Substitutions in a minibinder against a halobacterial DUF6908 protein

The target was a DUF6908 domain-containing protein from Halobacteria.

Target sequence: MKLEAVQQILEEEGTSIEEMEVNESYSYDGGEAFNDLSIEKVYDNVLSVEQHYTQRMDRMSDPEVRFDVSDPDNWMPIEYRQDPGLYRRDEEDGLEMDDFLKTWDKNLQNQFPAEEVTGGDER

Starting minibinder sequence: NLEKLSDDERFMKYYIINPIVQRAVEESGGDLDSILEKVAEEVKKSPELFDDAVEYLAAMEEHDSGVEFSPEERQKLKDEIYEKLKKLVNQ

Predicted starting complex, target first:
């Protein structure tokens, strides 16, 4: 399992999970219709994918998922945050959330088509 | 027996309800009673969201207060939101 929406964005940016440095990040504006997307390499083998919005000046995760990406073809979700008040973590065995991830990936591909968010449609 | 939600089910419910609440906040200016009116309109269309909306709105109010509530305070807040939403959905 992996988020194809994110894989395609990284490919369009000319990079990959393996090539990203720790703390390297990419951010995309969701406009009026969608929450903003952030992709960050937070540790050597941990990728953060987050949609977020601002409520009363606070950045709110909806959601943030951190993945162990030691196998870049099989991402293990280890941490889930959705503000306000929902948090889960399992770094040992991972979270059992495949159905959610499939739905989220489909939505991310629709909301953030890689060629549109990184370079536009006029290339 | 108590029924436990899997993580998949819980994450999906929050993912569905969040944009409804976000839009209600944007359109109302953040007043809880005005937020409840708009959330009630969506719950009428999808009654299965009622309990999720109550849980989410209570968590949002606690977050906006800037303090951590006791379990008793959380339950009182949930009960208040439940009764307000119930009235709005049934009118």
């Amino acid at each position: 399992m992996k988020l194809e929406a994110v894989q395609q964005i990284l490919e369009e940016e000319g990079t990959s999970i393996e090539e990203m440095e720790v703390n390297e990040s990419y951010s995309y504006d969701g406009g009026e219709a969608f929450n903003d997307l952030s992709i960050e390499k937070v540790y050597d083998n941990v990728l953060s994918v987050e949609q977020h919005y601002t409520q009363r000046m606070d950045r709110m995760s909806d959601p943030e998922v951190r993945f162990d990406v030691s196998d870049p073809d099989n991402w293990m979700p280890i941490e889930y945050r959705q503000d306000p008040g929902l948090y889960r973590r399992d770094e040992e065995d991972g979270l059992e959330m495949d159905d959610f991830l499939k739905t989220w990936d489909k939505n991310l591909q629709n909301q953030f088509p890689a060629e549109e968010v990184t370079g536009g449609d006029e290339r | 027996n108590l029924e436990k939600l899997s993580d998949d089910e819980r994450f999906m419910k929050y993912y569905i309800i969040n944009p409804i609440v976000q839009r209600a906040v944007e359109e109302s200016g953040g007043d809880l009673d005005s937020i409840l009116e708009k959330v009630a309109e969506e719950v009428k269309k999808s009654p299965e969201l009622f309990d999720d909306a109550v849980e989410y709105l209570a968590a949002m109010e606690e977050h906006d207060s800037g303090v951590e509530f006791s379990p008793e305070e959380r339950q009182k807040l949930k009960d208040e939101i439940y009764e307000k939403l119930k009235k709005l959905v049934n009118q």

Every structure and every effect on binding described here was predicted by computation, and none was measured.

The first mutant carried G30A and was predicted to bind about as well as the starting design, which remained the incumbent, the best design so far. Gly30, in a binder loop, had made a backbone hydrogen bond to target Arg56, whereas alanine only grazed that residue. That hydrogen bond apparently contributed little.

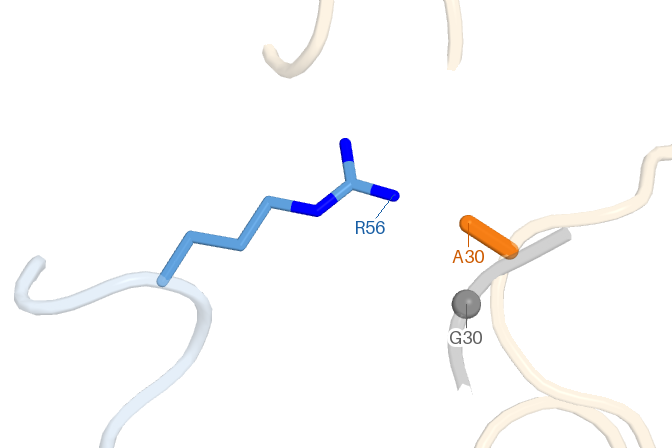
G30A beside target Arg56, with the old side chain in gray, the new one in orange and the target in blue. Here and below, any dashes link polar atoms that lie close in one sampled model; the text goes by what most predictions agree on, which may be fewer bonds.

Modelled binding by the N18S mutant far surpassed that of the incumbent, and the substitution was carried forward. Asn18, in the binder's first helix, had rested against target Asp62, and serine formed a hydrogen bond with it instead. The shorter side chain probably placed its hydroxyl where the carboxylate could accept a bond without crowding.

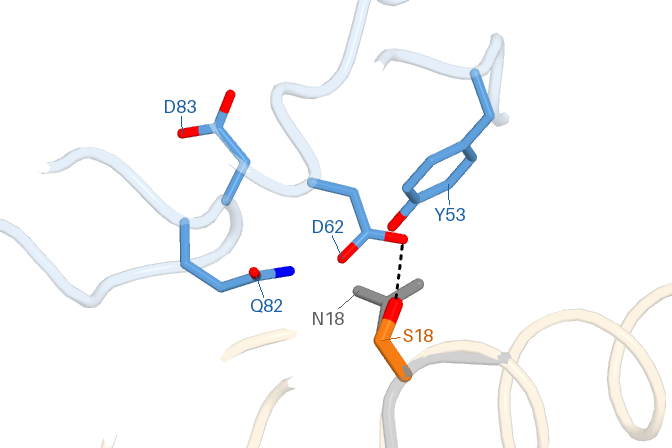
N18S among target Tyr53, Asp62, Gln82 and Asp83.

The H63Y mutant was impaired in predicted binding and was set aside. In the binder's third helix, tyrosine kept the histidine's hydrogen bond to target Asp58 and its packing against target Met60 and Pro84. Elsewhere, however, binder Tyr56 lost its hydrogen bond to target Tyr53, and binder Asp64 stopped packing against target Arg56. Accommodating the larger ring may have disturbed these neighbors.

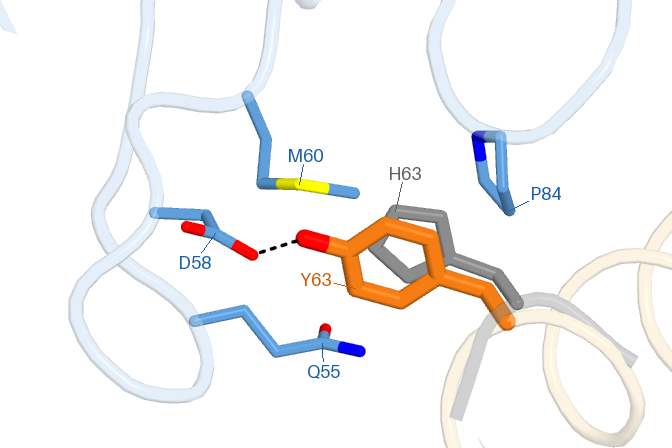
H63Y with target Gln55, Asp58, Met60 and Pro84.

With D64T, binding was expected to be poorer, so the incumbent stayed. Asp64, in the binder's third helix, had formed a salt bridge with target Arg56. Threonine still touched the arginine and hydrogen-bonded to it, which suggested that a neutral hydroxyl could not make up for the missing negative charge.

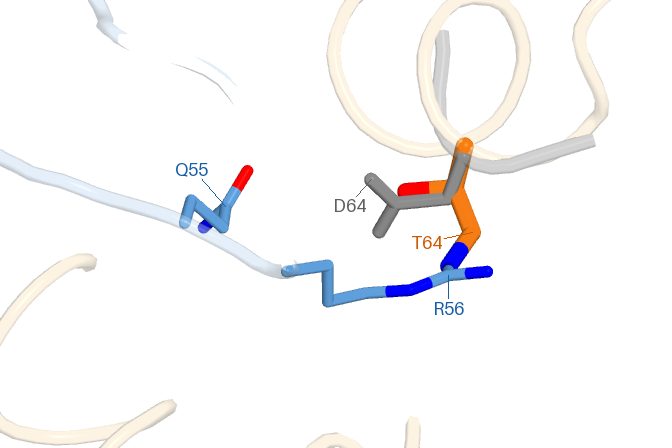
D64T next to target Gln55 and Arg56.

Comparing a mutant bearing D7E, D8E and Q22F with the incumbent gave a large computed advantage to the incumbent. In the binder's first helix, Asp7 had formed a salt bridge with target Arg88, Asp8 had hydrogen-bonded to the backbone of target Asp99 and Phe100, and Gln22 had lain against target Tyr53 while bonding to Asp62. The mutant could not be placed reliably on the target, so its contacts were unknown. Longer acids might have overshot their partners, and phenylalanine could not supply the glutamine's hydrogen bond, but no single substitution could be blamed.

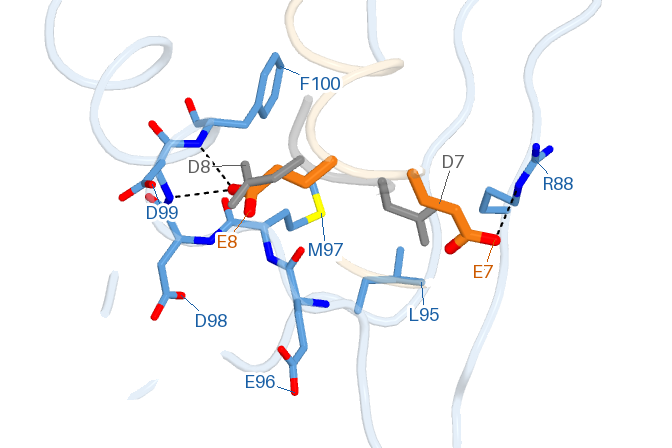
D7E and D8E near target Arg88 and the stretch from Leu95 to Phe100.

The Q22D mutant was predicted to show far weaker binding than the incumbent and was dropped. It too had no dependable bound arrangement. Because binder Gln22 had hydrogen-bonded to target Asp62, a likely explanation was that aspartate replaced a hydrogen bond donor with a negative charge facing another negative charge.

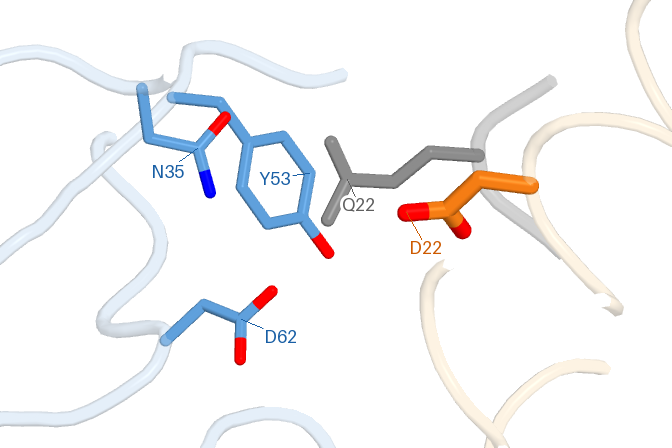
Q22D with target Asn35, Tyr53 and Asp62.

Computed binding by the mutant combining Y15W, S18Y and Y56L trailed far behind that of the incumbent. Binder Tyr15 had nestled against target Phe100 and Trp104 and hydrogen-bonded to Asn107, Ser18 had bonded to target Asp62, and Tyr56 had bonded to target Tyr53 while touching Pro84. The modelling yielded no trustworthy complex. Added bulk on the first helix and the loss of well-placed hydroxyls were both plausible causes, but they could not be separated.

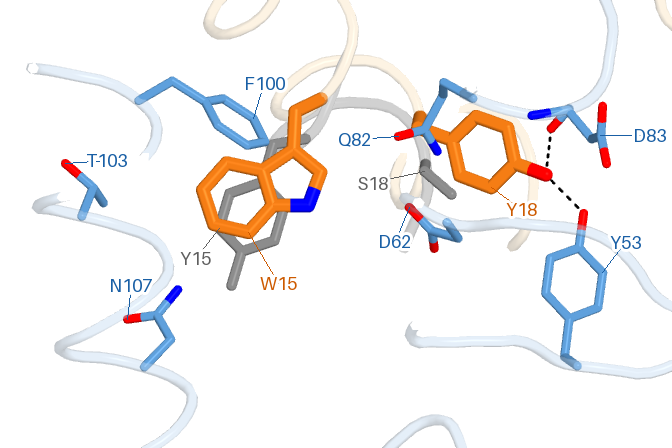
Y15W and S18Y amid target residues including Asp62, Gln82, Phe100 and Asn107.

The mutant with D7K, Y15A and S18F was severely impaired in predicted binding, and the incumbent was kept. Where it would sit on the target was uncertain. Lysine reversed the charge that had paired with target Arg88, alanine removed the ring that had met target Phe100 and Trp104, and phenylalanine offered no hydroxyl to target Asp62. Any of these could have contributed.

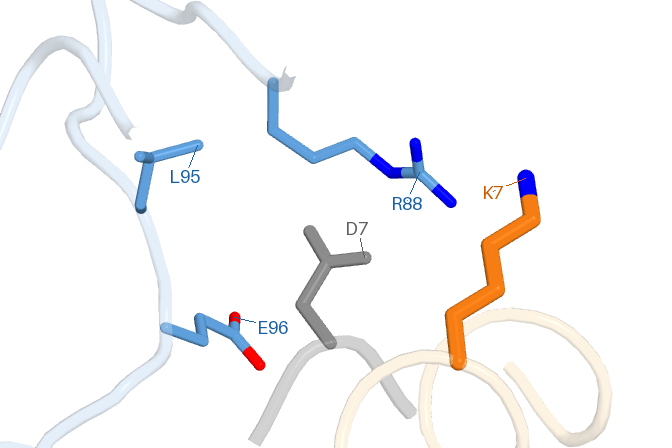
D7K near target Arg88, Leu95 and Glu96, with the mutant laid onto the earlier design's pose.

With A59Q, binding was expected to be comparable, and the substitution was not adopted. Ala59, in the binder's third helix, had touched target Pro84. Glutamine kept that contact and reached target Gly85, hydrogen-bonding to its backbone, while binder Tyr14 gained a backbone hydrogen bond to target Gln82. However, the bonds from binder Tyr56 to target Tyr53 and from binder His63 to target Asp58 disappeared, so gains and losses may have cancelled.

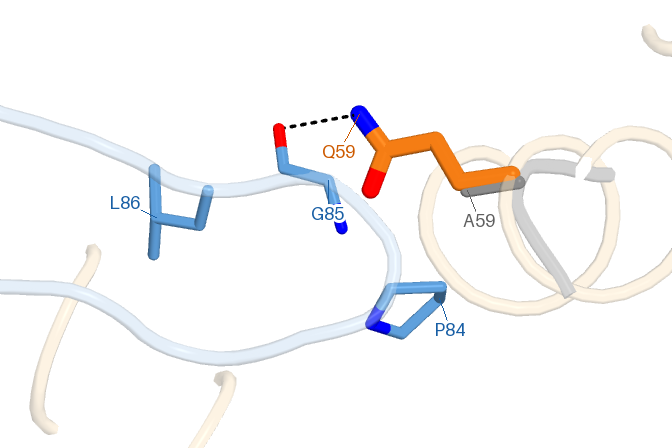
A59Q alongside target Pro84, Gly85 and Leu86.

Setting Q22R, D52S and H63Y together against the incumbent gave the predicted advantage to the mutant, and all three were carried forward. Binder Arg22 still lay against target Tyr53, but it replaced the glutamine's hydrogen bond to target Asp62 with a salt bridge and also bonded to target Asn35. Position 52, in the binder's third helix, had no lasting target contact before or after. Binder Tyr63 kept the histidine's contacts, added packing and a hydrogen bond at target Gln55, and used its own backbone to bond to target Arg56.

The rest of the interface shifted too. Binder Asp8, Met12 and Tyr15 gained packing against target Glu96, Asp99 and Pro63, respectively, while binder Asp7 and Asp64 lost packing against their arginine partners and Tyr56 lost its bond to target Tyr53. A positive charge near Asp62 was an attractive explanation, since Q22D and H63Y had each fared worse alone, but Q22R was never tested by itself.

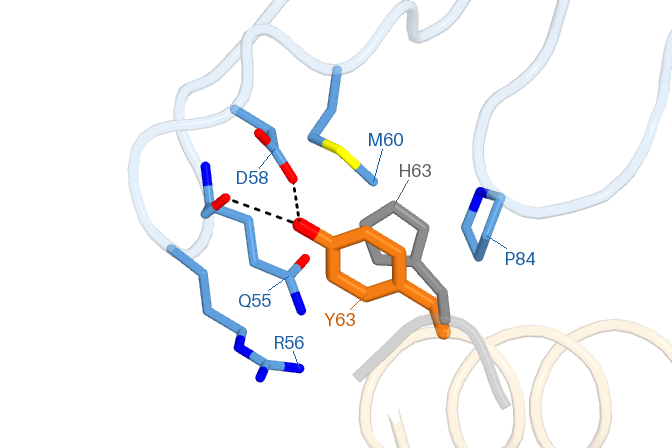
H63Y surrounded by target Gln55, Arg56, Asp58, Met60 and Pro84.

A mutant with D7E, F11L and R22Q was predicted to bind far more weakly than the incumbent and was discarded. Binder Glu7 preserved the salt bridge to target Arg88. Phe11, in the binder's first helix, had contacted target Tyr80, Leu86, Arg88, Met97 and Phe100, and the smaller leucine no longer reached Arg88 or Phe100. Restoring binder Gln22 gave up the bond to target Asn35 and reduced the salt bridge with Asp62 to a hydrogen bond. The lost ring and charge probably outweighed new hydrogen bonds from binder Asp8 and Tyr14, though each substitution's share was unknown.

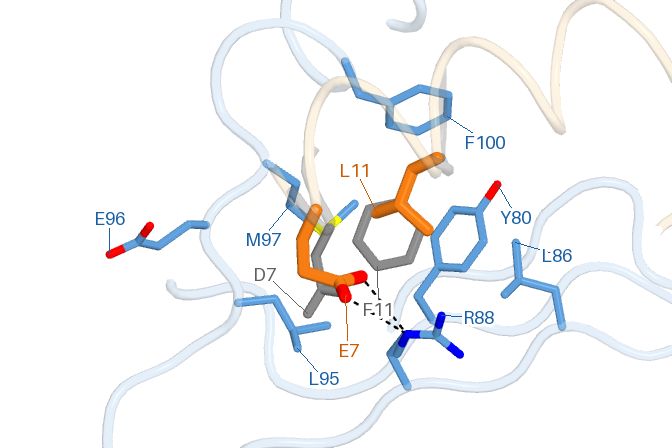
F11L and D7E with target residues including Tyr80, Leu86, Arg88, Met97 and Phe100.

Modelled binding by the mutant carrying D8N, M12A and Y63H fell far short of that of the incumbent. Binder Asn8 hydrogen-bonded along the target backbone and no longer held a like charge near target Asp99, which looked harmless. But binder Met12 had covered target Asp99, Phe100 and Thr103, whereas alanine scarcely reached Phe100. Binder His63 gave up the contacts with target Gln55 and Arg56, and Ser18 lost a hydrogen bond that it made to target Gln82 in the incumbent. Reduced packing was a reasonable explanation, although no substitution was isolated.

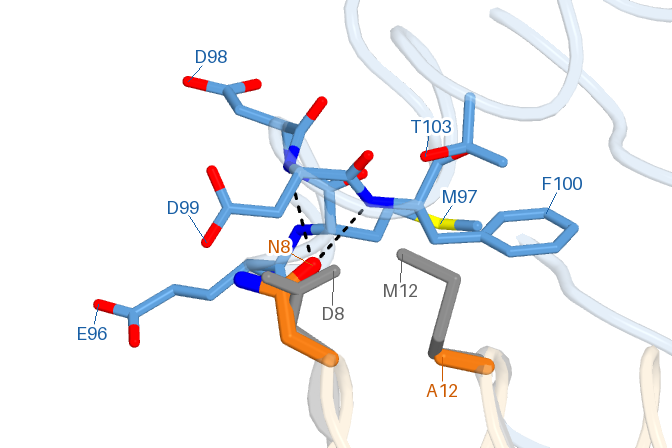
D8N and M12A beside target Glu96 through Phe100, and Thr103.

The Y14H mutant was improved in predicted binding and became the incumbent. Tyr14, in the binder's first helix, had leaned on target Gln82 and Leu86. Histidine kept the Leu86 contact, and its backbone hydrogen-bonded to Gln82, while binder Phe11 lost touch with Leu86. The smaller ring may have let the helix settle more favorably, but the same backbone bond had appeared in mutants that brought no gain, so the contacts did not fully explain the result.

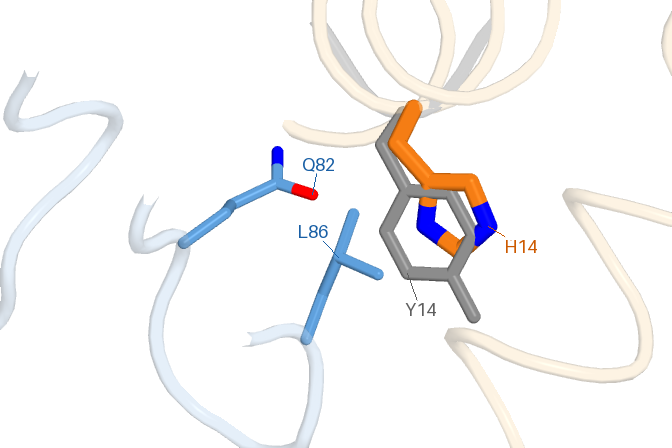
Y14H with target Gln82 and Leu86.

With S18D, binding was expected to be far poorer, and serine was retained. Binder Ser18 had hydrogen-bonded to target Asp62 and Gln82, whereas no convincing placement emerged for the mutant. Repulsion between the new carboxylate and Asp62 was the likely cause.

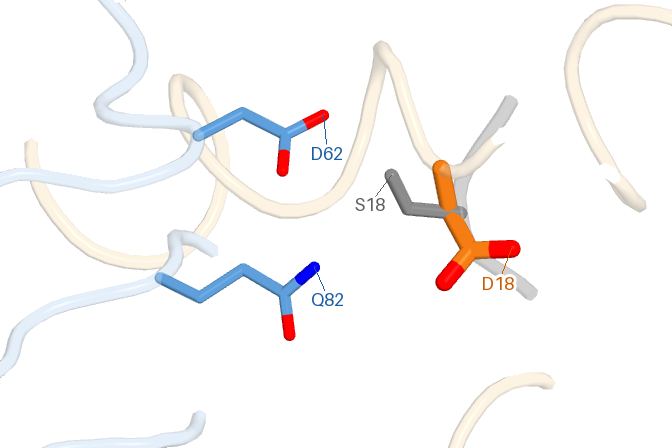
S18D beside target Asp62 and Gln82, with the mutant superimposed on the earlier design's pose.

For S18E against the incumbent, the computed advantage lay heavily with the incumbent. Glutamate lost the serine's hydrogen bonds and pressed its negative charge against target Asp62. Binder Met60 and Tyr63 also lost packing against target Pro84 and Arg56, respectively. Together with the asparagine and aspartate results, this suggested that position 18 needed a side chain that was both small and uncharged.

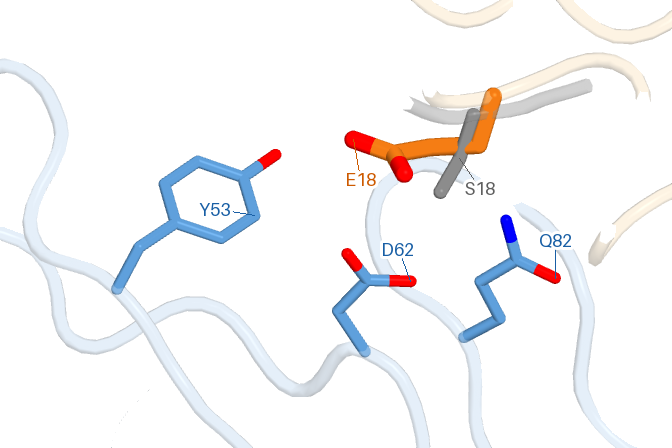
S18E near target Tyr53, Asp62 and Gln82.

The D64E mutant was predicted to bind on par with the incumbent, which stayed in place. Glutamate kept the hydrogen bond to target Gln55 and the packing and salt bridge with target Arg56, losing only the backbone bond to that arginine. Read alongside D64T, this implied that charge mattered more than length at binder position 64.

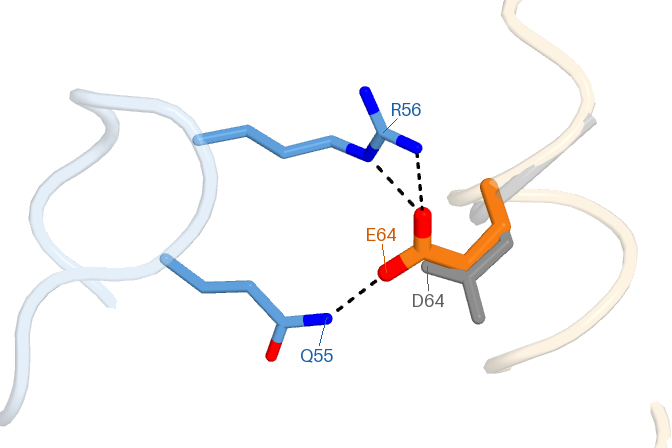
D64E next to target Gln55 and Arg56.

The best design overall carried Y14H, N18S, Q22R, D52S and H63Y. Its interface was modelled with confidence, and it was predicted to bind far better than the starting design.

Final sequence: NLEKLSDDERFMKHYIISPIVRRAVEESGGDLDSILEKVAEEVKKSPELFDSAVEYLAAMEEYDSGVEFSPEERQKLKDEIYEKLKKLVNQ

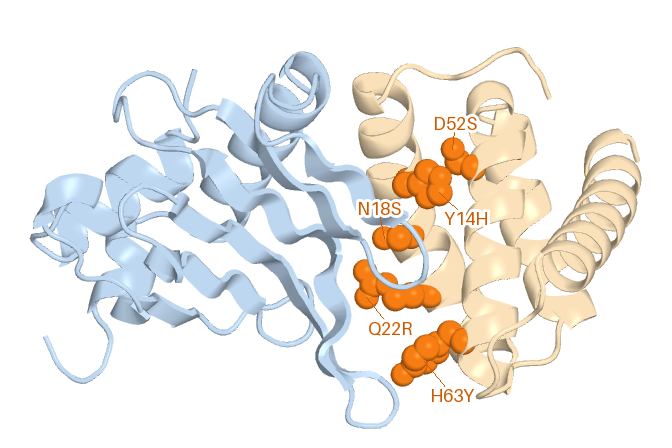
The whole final complex, with the target in pale blue, the binder in pale orange and the side chains that differ from the start as orange spheres.

The predictions favored a binder whose first helix complemented target Asp62. The clearest preference was for a small, neutral hydrogen bond donor, serine, at binder position 18. Arginine at 22 added a salt bridge, though its support came only from combined substitutions, and histidine was preferred to tyrosine at 14. The large side chains of binder Phe11, Met12 and Tyr15 covered the hydrophobic patch around target Phe100, while binder Asp7 paired with target Arg88 and Asp8 bonded to the target backbone.

On the binder's third helix, the predictions favored an acid of either length at position 64, facing target Arg56. Binder Tyr56, Ala59, Met60 and Tyr63 gathered around target Pro84, with glutamine tolerated at 59 and tyrosine at 63 favored only in company with Q22R and D52S. Above all, the predictions argued against a negative charge at binder position 18 or 22. With less certainty, because the evidence came from combined substitutions, they also argued against aromatic side chains at those positions and smaller ones at 11, 12 or 15.